# Designing an antibody Fv against a cupin type-2 domain-containing protein

Target sequence: MRKILASVLLLTAASFATGAHALDSSGTPVVVTPLASRTTTASGQPITLPRKNVQVLVSTYDIAPGATLPVHRHPFPRYAYVQAGTLKVTNVETGNSNTYKTGDFIIEMIGQWHQATNIGDGPVKLLVIDQVEEGAKNTELRQ

Starting Fv, numbered sequentially along each chain: VH: QITLKESGPTLVKPTQTLTLTCTFSGFSLSTSGVGVSWIRQPPGKALEWLASIYSNDNKEYNPSLKSRLTVTKDTSKNQVVLTMTNMDPVDTATYYCARLVGLYFDYWGQGTLVTVSS VL: DIQMTQSPSSLSTSVGDRVTITCRASQDIIFFLAWYQQKPGKAPKLLIYDASTLQSGVASRFSGSGSGTDFTFTISSLQPEDVATYFCQQALRYPLTFGQGTKLEIK

Here is the predicted structure of the unmutated complex.
Amino acid sequence: MRKILASVLLLTAASFATGAHALDSSGTPVVVTPLASRTTTASGQPITLPRKNVQVLVSTYDIAPGATLPVHRHPFPRYAYVQAGTLKVTNVETGNSNTYKTGDFIIEMIGQWHQATNIGDGPVKLLVIDQVEEGAKNTELRQ
Amino acid sequence: QITLKESGPTLVKPTQTLTLTCTFSGFSLSTSGVGVSWIRQPPGKALEWLASIYSNDNKEYNPSLKSRLTVTKDTSKNQVVLTMTNMDPVDTATYYCARLVGLYFDYWGQGTLVTVSS
Amino acid sequence: DIQMTQSPSSLSTSVGDRVTITCRASQDIIFFLAWYQQKPGKAPKLLIYDASTLQSGVASRFSGSGSGTDFTFTISSLQPEDVATYFCQQALRYPLTFGQGTKLEIK
Repeated sequence: MRKILASVLLLTAASFATGAHALDSSGTPVVVTPLASRTTTASGQPITLPRKNVQVLVSTYDIAPGATLPVHRHPFPRYAYVQAGTLKVTNVETGNSNTYKTGDFIIEMIGQWHQATNIGDGPVKLLVIDQVEEGAKNTELRQ
Repeated sequence: QITLKESGPTLVKPTQTLTLTCTFSGFSLSTSGVGVSWIRQPPGKALEWLASIYSNDNKEYNPSLKSRLTVTKDTSKNQVVLTMTNMDPVDTATYYCARLVGLYFDYWGQGTLVTVSS
Repeated sequence: DIQMTQSPSSLSTSVGDRVTITCRASQDIIFFLAWYQQKPGKAPKLLIYDASTLQSGVASRFSGSGSGTDFTFTISSLQPEDVATYFCQQALRYPLTFGQGTKLEIK
């Protein structure tokens, strides 16, 4: 153990080490890296789940550089993991925006109109998880 | 005025490597959000996307062909090059290059027929 | 991979008739769908993108509609120069995939 970096346990991402515990320590570790722990959506709503006949839909999206998706909303919960790129999501109702980058987890707003833009110079790649009522579609376009 | 043109051999023997060049004008791959793609069409059959390359040098390959495909660009020459190894008679097709915007192909070259036969 | 299925595979109709071609995606693609026209011996030409947006320079008799998994391409009044094969293409994600085509002929 080196005294050089005393007490840097802020190493969540940075050097939690521990890559493996380092430690010192201890039996074969499973390393758990938290990505999200939330009770509210990106816009601060309570997360509400479908009440009956739940169906989970999992898909991947590629969003071209500079593309802006039309204004849309999701009546049911949507979660997304940013596998690559930088996505800006704007709540059209409030004007507030969030920027998500590779490794970020999105708990998308429910029922609120929003718009997403790939603000990077490469494709945005998303893993998308919807929890819907069986047979329901989870994207509504504003007409 | 946007144009693209494919060039390269029209006849290739089985197992040989195909190299096709797309030369384009009226746009540049220095522009963010723009790419060039390669698409092929066997005679009388559907279009099949092969590869894409973006201005930032990100590349995408058809996973069924990924081990055989390489796409590169030369931005200063307005060129994109496709290399496809181990050609087989089933690869006989018209090969197109096209401008890629928003994952759509808004301008296409005229295509070049590549025949693979012994 | 997202499969694109077109219907019908061929269609024969008269000048002036309304033409409708459908395209179904195996998964929800929202509106990320294009329609191309390919005349014999020619490269495809983009007509419609984002399901319903007409490409610049394309005649107004062409239109598209739909979202989700079911999409429709319409020619309001068929012209002789519209004899071609029409393809849909999904643009939600890679690999980019095309429908098998609909061959349009005039009686």

All structures and binding effects here come from computation rather than measurement.

## CDR-H2 and the CDR3 loops

Trial 1. Heavy-chain N56L + heavy-chain E60Q + light-chain A91R: keep or toss, binding-wise?

Result: Toss; predicted binding worsens greatly. In the baseline, heavy-chain Asn56 hydrogen-bonds to the backbone of target Asp121, and heavy-chain Glu60 forms a salt bridge with target Lys125. Leucine's side chain cannot make that bond, and glutamine lacks the charge. Light-chain Ala91, which grazes target Asp62, also becomes much larger. The variant has no reliable pose, so any of these could be responsible.

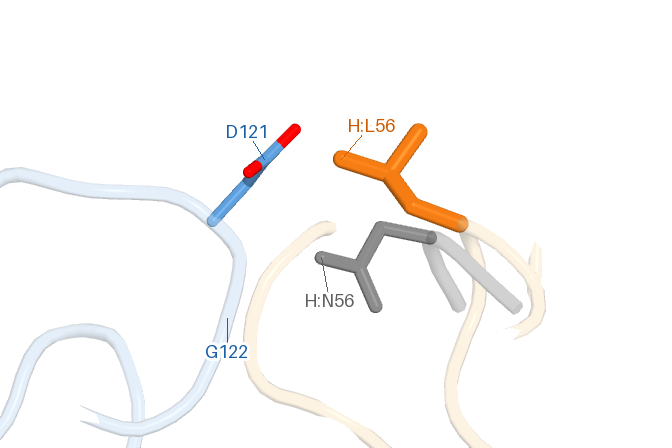
Heavy-chain N56L laid onto the baseline pose, with the old side chain gray, the new one orange, and target Asp121 and Gly122 blue. In every panel, a dashed line is a polar contact in that particular model; the discussion ignores those that don't recur across predictions.

Trial 2. After heavy-chain N58D + light-chain Y94H, does the binder attach better?

Result: No, it is predicted to attach far less well. Heavy-chain Asn58 normally rests against target Pro123, while light-chain Tyr94 lies against target Asp62 and bonds to it through its own backbone. Adding negative charge or shrinking the ring may disturb these contacts, but no dependable structure emerges to show which.

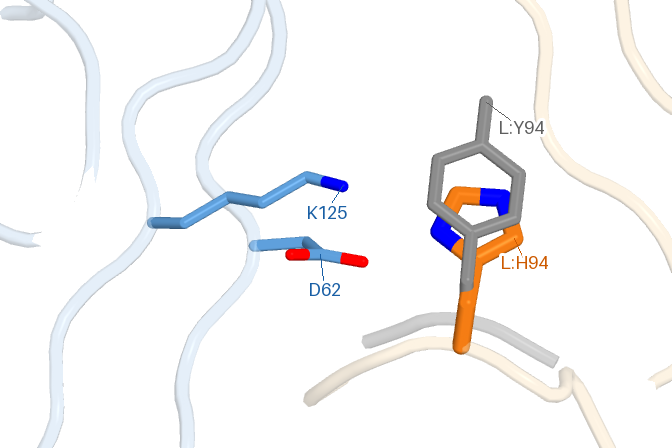
Light-chain Y94H with target Asp62 and Lys125.

Trial 3. Should we expect heavy-chain E60Q + G102N to boost binding?

Result: No, expect a steep decline. The binder's placement becomes uncertain. Glutamine would relieve the repulsion between heavy-chain Glu60 and target Asp62, but sacrifices the bridge to target Lys125. Heavy-chain Gly102, which brushes target Ala64, may also lack room for a side chain.

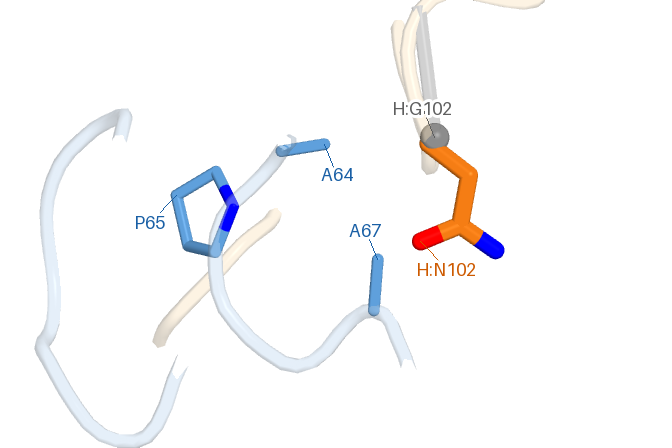
Heavy-chain G102N laid onto the baseline pose, with target Ala64, Pro65 and Ala67.

## CDR-L1 and the heavy-chain loops

Trial 4. Is the heavy-chain N56Y + light-chain F31M variant a weaker or stronger partner?

Result: Much weaker, the prediction suggests, with no settled pose. Light-chain Phe31 lies against target Pro70 and Leu141, where flexible methionine may fit less well. Tyrosine is probably too long to reproduce the bond from heavy-chain Asn56 to target Asp121.

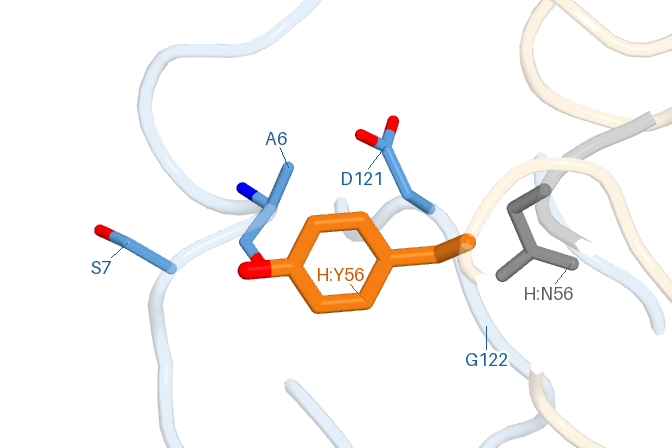
Heavy-chain N56Y with target Ala6, Ser7, Asp121 and Gly122.

Trial 5. Heavy-chain L103I + light-chain F31Y: keep or toss?

Result: Toss; computed binding worsens sharply. The mutations move a branch in heavy-chain Leu103, beside target Asp62, and add a hydroxyl near target Pro70 and Leu141. The contacts do not explain why such conservative changes leave no credible pose.

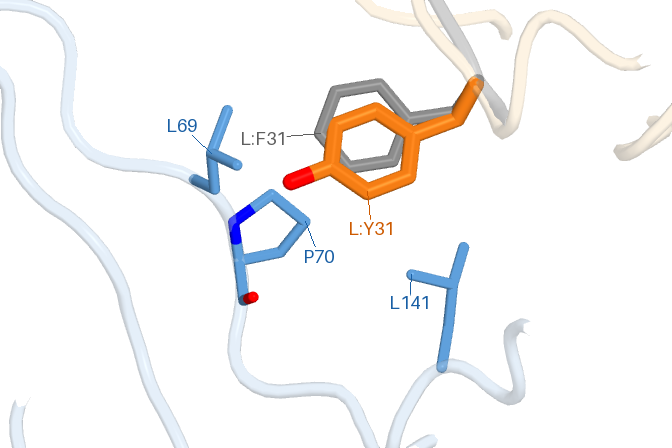
Light-chain F31Y laid onto the baseline pose, with target Leu69, Pro70 and Leu141.

Trial 6. Does the binder attach better after heavy-chain G33V + heavy-chain L103H + light-chain I30L?

Result: No, modelled attachment is far poorer. In the baseline, heavy-chain Gly33 skims target Pro65, heavy-chain Leu103 meets target Asp62, and light-chain Ile30 touches target Tyr61 and Thr139. Reshaping all three may spoil the fit, though the variant cannot be placed well enough to tell.

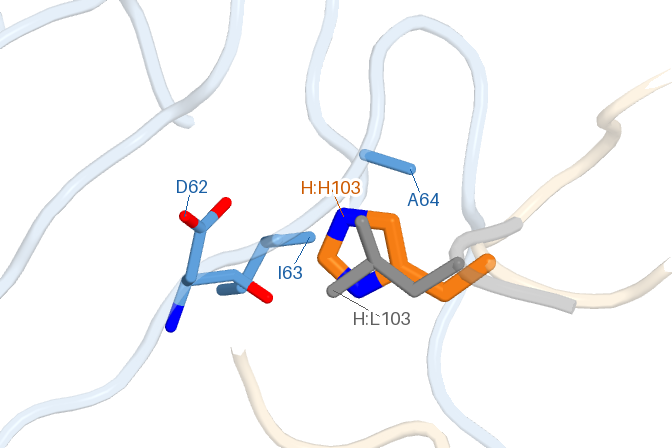
Heavy-chain L103H with target Asp62, Ile63 and Ala64.

Trial 7. Should light-chain I30F + F32L + T53S boost binding?

Result: No, expect a large decline. A ring could crowd target Tyr61 where light-chain Ile30 fits, while replacing light-chain Phe32 removes a ring from target Leu69. Light-chain Thr53 has no consistent contact, making it a less likely cause. Without a trustworthy pose, these remain inferences.

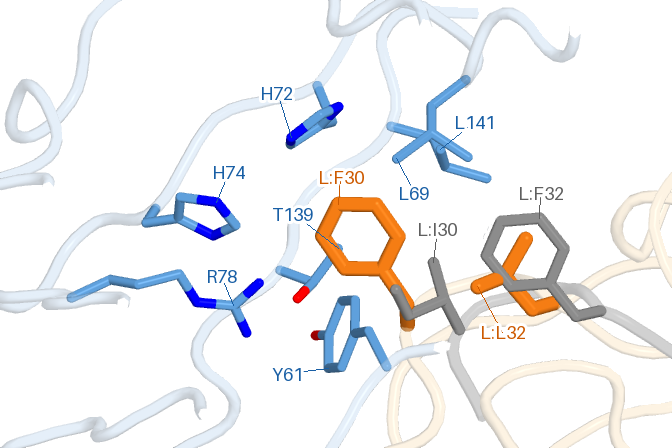
Light-chain I30F + F32L with target residues including Tyr61, Leu69, Thr139 and Leu141.

Trial 8. Does heavy-chain E60Y + heavy-chain L103Y + light-chain F31V make a weaker or stronger partner?

Result: Far weaker, as modelled. The mutations remove the charge paired with target Lys125, put a ring beside target Asp62, and shorten the side chain facing target Pro70 and Leu141. No clear binding arrangement emerges, and their effects cannot be separated.

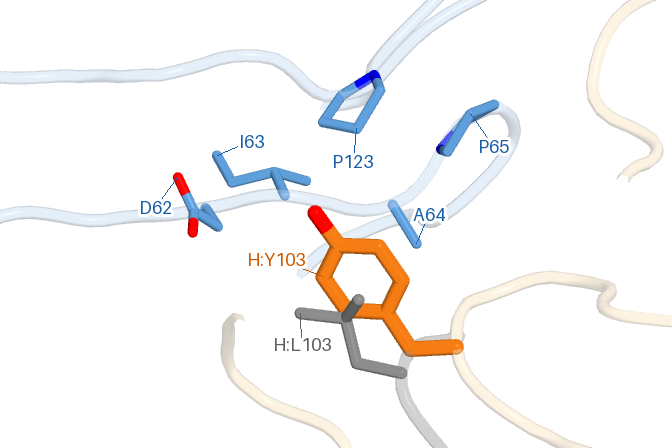
Heavy-chain L103Y with target Asp62, Ile63, Ala64, Pro65 and Pro123.

## Around target Pro65 and Asp121

Trial 9. Heavy-chain Y54R + N56V: keep or toss?

Result: Toss; predicted binding falls steeply, leaving the pose unresolved. Heavy-chain Tyr54 rests against target Pro65 and Pro123, and aromatic rings generally pair well with proline. Arginine probably loses that fit, while valine has no side-chain donor for the backbone of target Asp121.

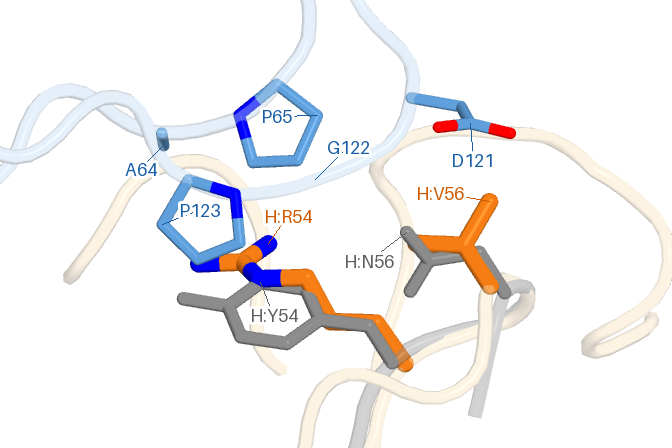
Heavy-chain Y54R + N56V laid onto the baseline pose, with target residues including Pro65, Asp121 and Pro123.

Trial 10. After heavy-chain G33A + N56S, does the binder attach better?

Result: Yes, it is predicted to attach better, and both mutations enter the baseline. Like asparagine, heavy-chain Ser56 touches target Asp121 and hydrogen-bonds to its backbone. Heavy-chain Ala33 still only grazes target Pro65. These unchanged contacts do not explain the gain, although alanine may steady the loop or compact serine may fit more easily.

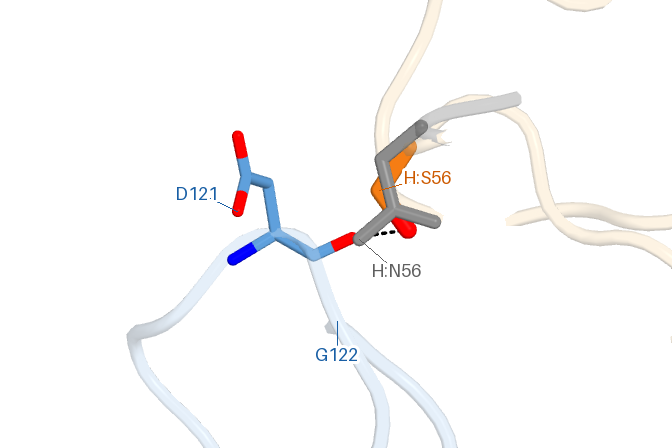
Heavy-chain N56S with target Asp121 and Gly122.

Trial 11. Should we expect heavy-chain S32E + Y54S to boost binding?

Result: No, expect a severe decline, with no convincing pose. Serine cannot cover target Pro65 and Pro123 as heavy-chain Tyr54 does. Heavy-chain Ser32 has no stable contact to lose, but glutamate there might be repelled by target Asp121.

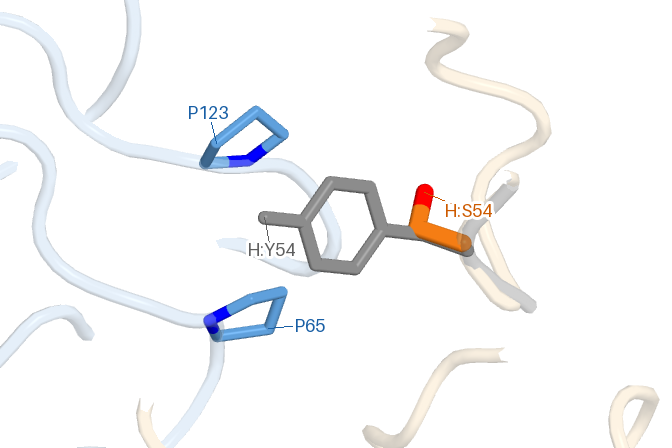
Heavy-chain Y54S laid onto the baseline pose, with target Pro65 and Pro123.

Trial 12. Is the heavy-chain S32K + heavy-chain L103N + light-chain F31V variant a weaker or stronger partner?

Result: Much stronger, the prediction suggests, and all three mutations join the baseline. Heavy-chain Lys32 reaches target Asp121 and forms a salt bridge where serine had no steady contact. Heavy-chain Asn103 replaces leucine's simple packing against target Asp62 with a hydrogen bond to that residue's backbone, and also touches target Ala64.

Light-chain Val31 retains target Pro70 but gives up target Leu141, which light-chain Ile30 picks up in place of target Thr139. The new polar contacts plausibly drive the gain, though no mutation is isolated. Light-chain F31V also appears in trial 8, showing that a losing combination can contain an acceptable mutation.

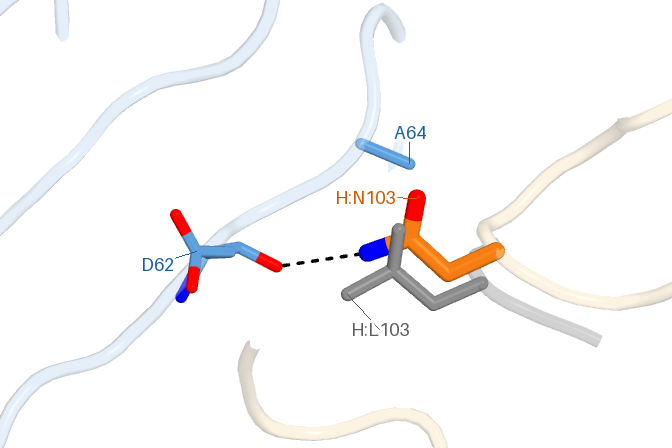
Heavy-chain L103N with target Asp62 and Ala64.

## CDR-L3 and the target strand at Thr60 to Asp62

Trial 13. Light-chain L92R + Y94H: keep or toss?

Result: Toss; computed binding worsens greatly, and the binder cannot be reliably placed. Light-chain Leu92 lies against target Tyr61, and both mutated residues bond to target Asp62 through their backbones. Their side chains may help hold those bonds in register. This is light-chain Y94H's second appearance in a large loss, though never alone.

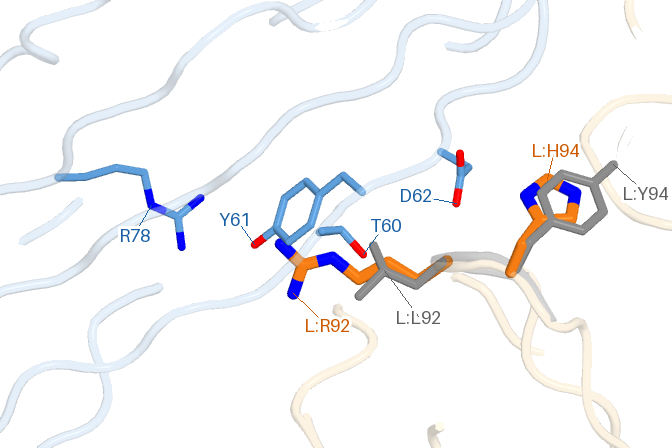
Light-chain L92R + Y94H laid onto the baseline pose, with target Thr60, Tyr61, Asp62 and Arg78.

Trial 14. Does the binder attach better after heavy-chain N103W + light-chain R93N + light-chain Y94N?

Result: No, it is predicted to attach less well. Heavy-chain Trp103 keeps the backbone bond and the contact with target Ala64, adding packing against target Asp62 and Pro123. Light-chain Asn94 preserves tyrosine's contacts with target Asp62. Light-chain Asn93 gains a hydrogen bond to target Thr60 but loses arginine's reach across target Tyr61 and Asp62. Reduced coverage of this strand may outweigh the additions.

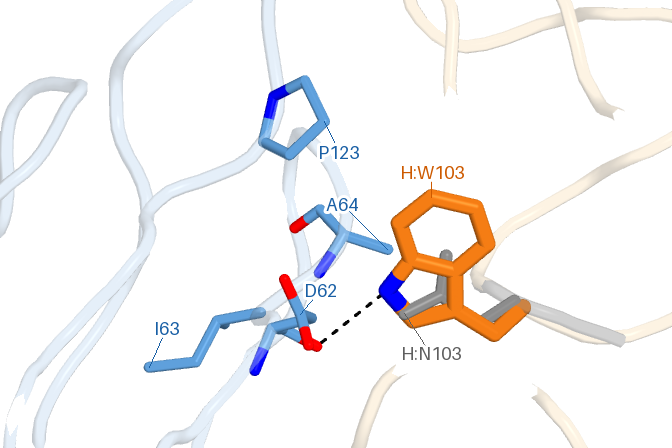
Heavy-chain N103W with target Asp62, Ile63, Ala64 and Pro123.

Trial 15. Should heavy-chain S56F + light-chain I30V + light-chain R93W boost binding?

Result: No, expect a sharp decline. Heavy-chain Ser56 now simply rests against target Asp121, where phenylalanine may be too large. Valine trims the side chain touching target Tyr61 and Leu141, and rigid tryptophan may not follow the strand as light-chain Arg93 does. The pose is too uncertain to distinguish these possibilities.

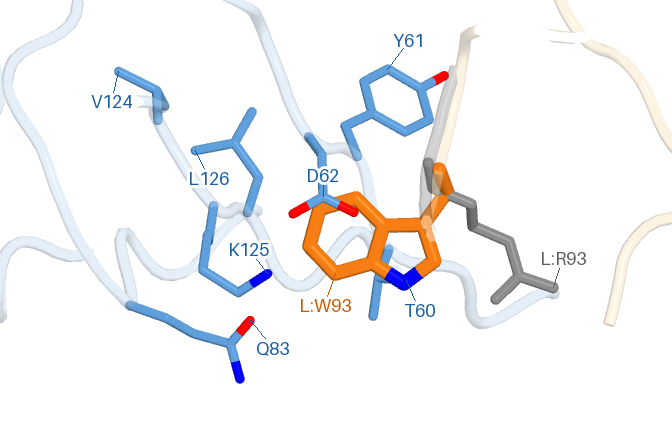
Light-chain R93W laid onto the baseline pose, with target residues including Thr60, Tyr61 and Asp62.

## The whole interface

The best design carries heavy-chain S32K + G33A + N56S + L103N and light-chain F31V, and is predicted to bind far better than the starting Fv.

Its sequence: VH: QITLKESGPTLVKPTQTLTLTCTFSGFSLSTKAVGVSWIRQPPGKALEWLASIYSSDNKEYNPSLKSRLTVTKDTSKNQVVLTMTNMDPVDTATYYCARLVGNYFDYWGQGTLVTVSS VL: DIQMTQSPSSLSTSVGDRVTITCRASQDIIVFLAWYQQKPGKAPKLLIYDASTLQSGVASRFSGSGSGTDFTFTISSLQPEDVATYFCQQALRYPLTFGQGTKLEIK

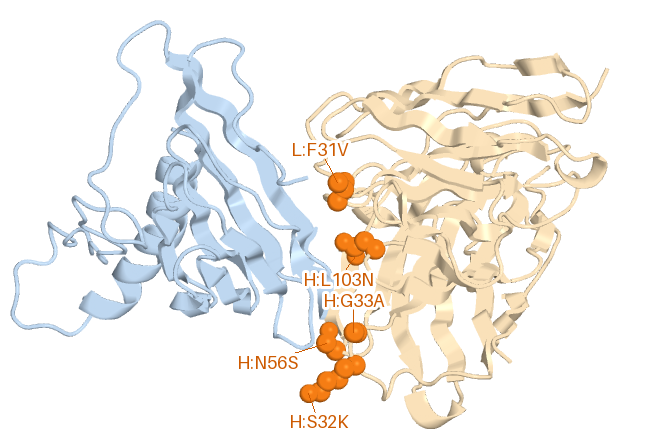
The final complex, with the target pale blue, the binder pale orange, and side chains that differ from the start as orange spheres.

Along the target strand, the predictions favor hydrogen bonds to Asp62 from heavy-chain Asn103 and the backbones of light-chain Leu92 and Tyr94, with the long light-chain Arg93 lying alongside. Heavy-chain Glu60 supplies a negative charge for target Lys125.

At target Asp121, they favor a positive heavy-chain Lys32 and a small, polar heavy-chain Ser56. The ring of heavy-chain Tyr54 covers target Pro65 and Pro123, supported by heavy-chain Ala33 and Asn58, respectively. Hydrophobic light-chain Ile30, Val31 and Phe32 cover target Tyr61, Leu69, Pro70 and Leu141.

The predictions disfavor combinations that remove the rings of heavy-chain Tyr54 or light-chain Phe32 or Tyr94, neutralize heavy-chain Glu60, put hydrophobic or aromatic residues at heavy-chain position 56, or replace light-chain Leu92 or Arg93. Because every trial combines mutations, each single-position preference remains an inference.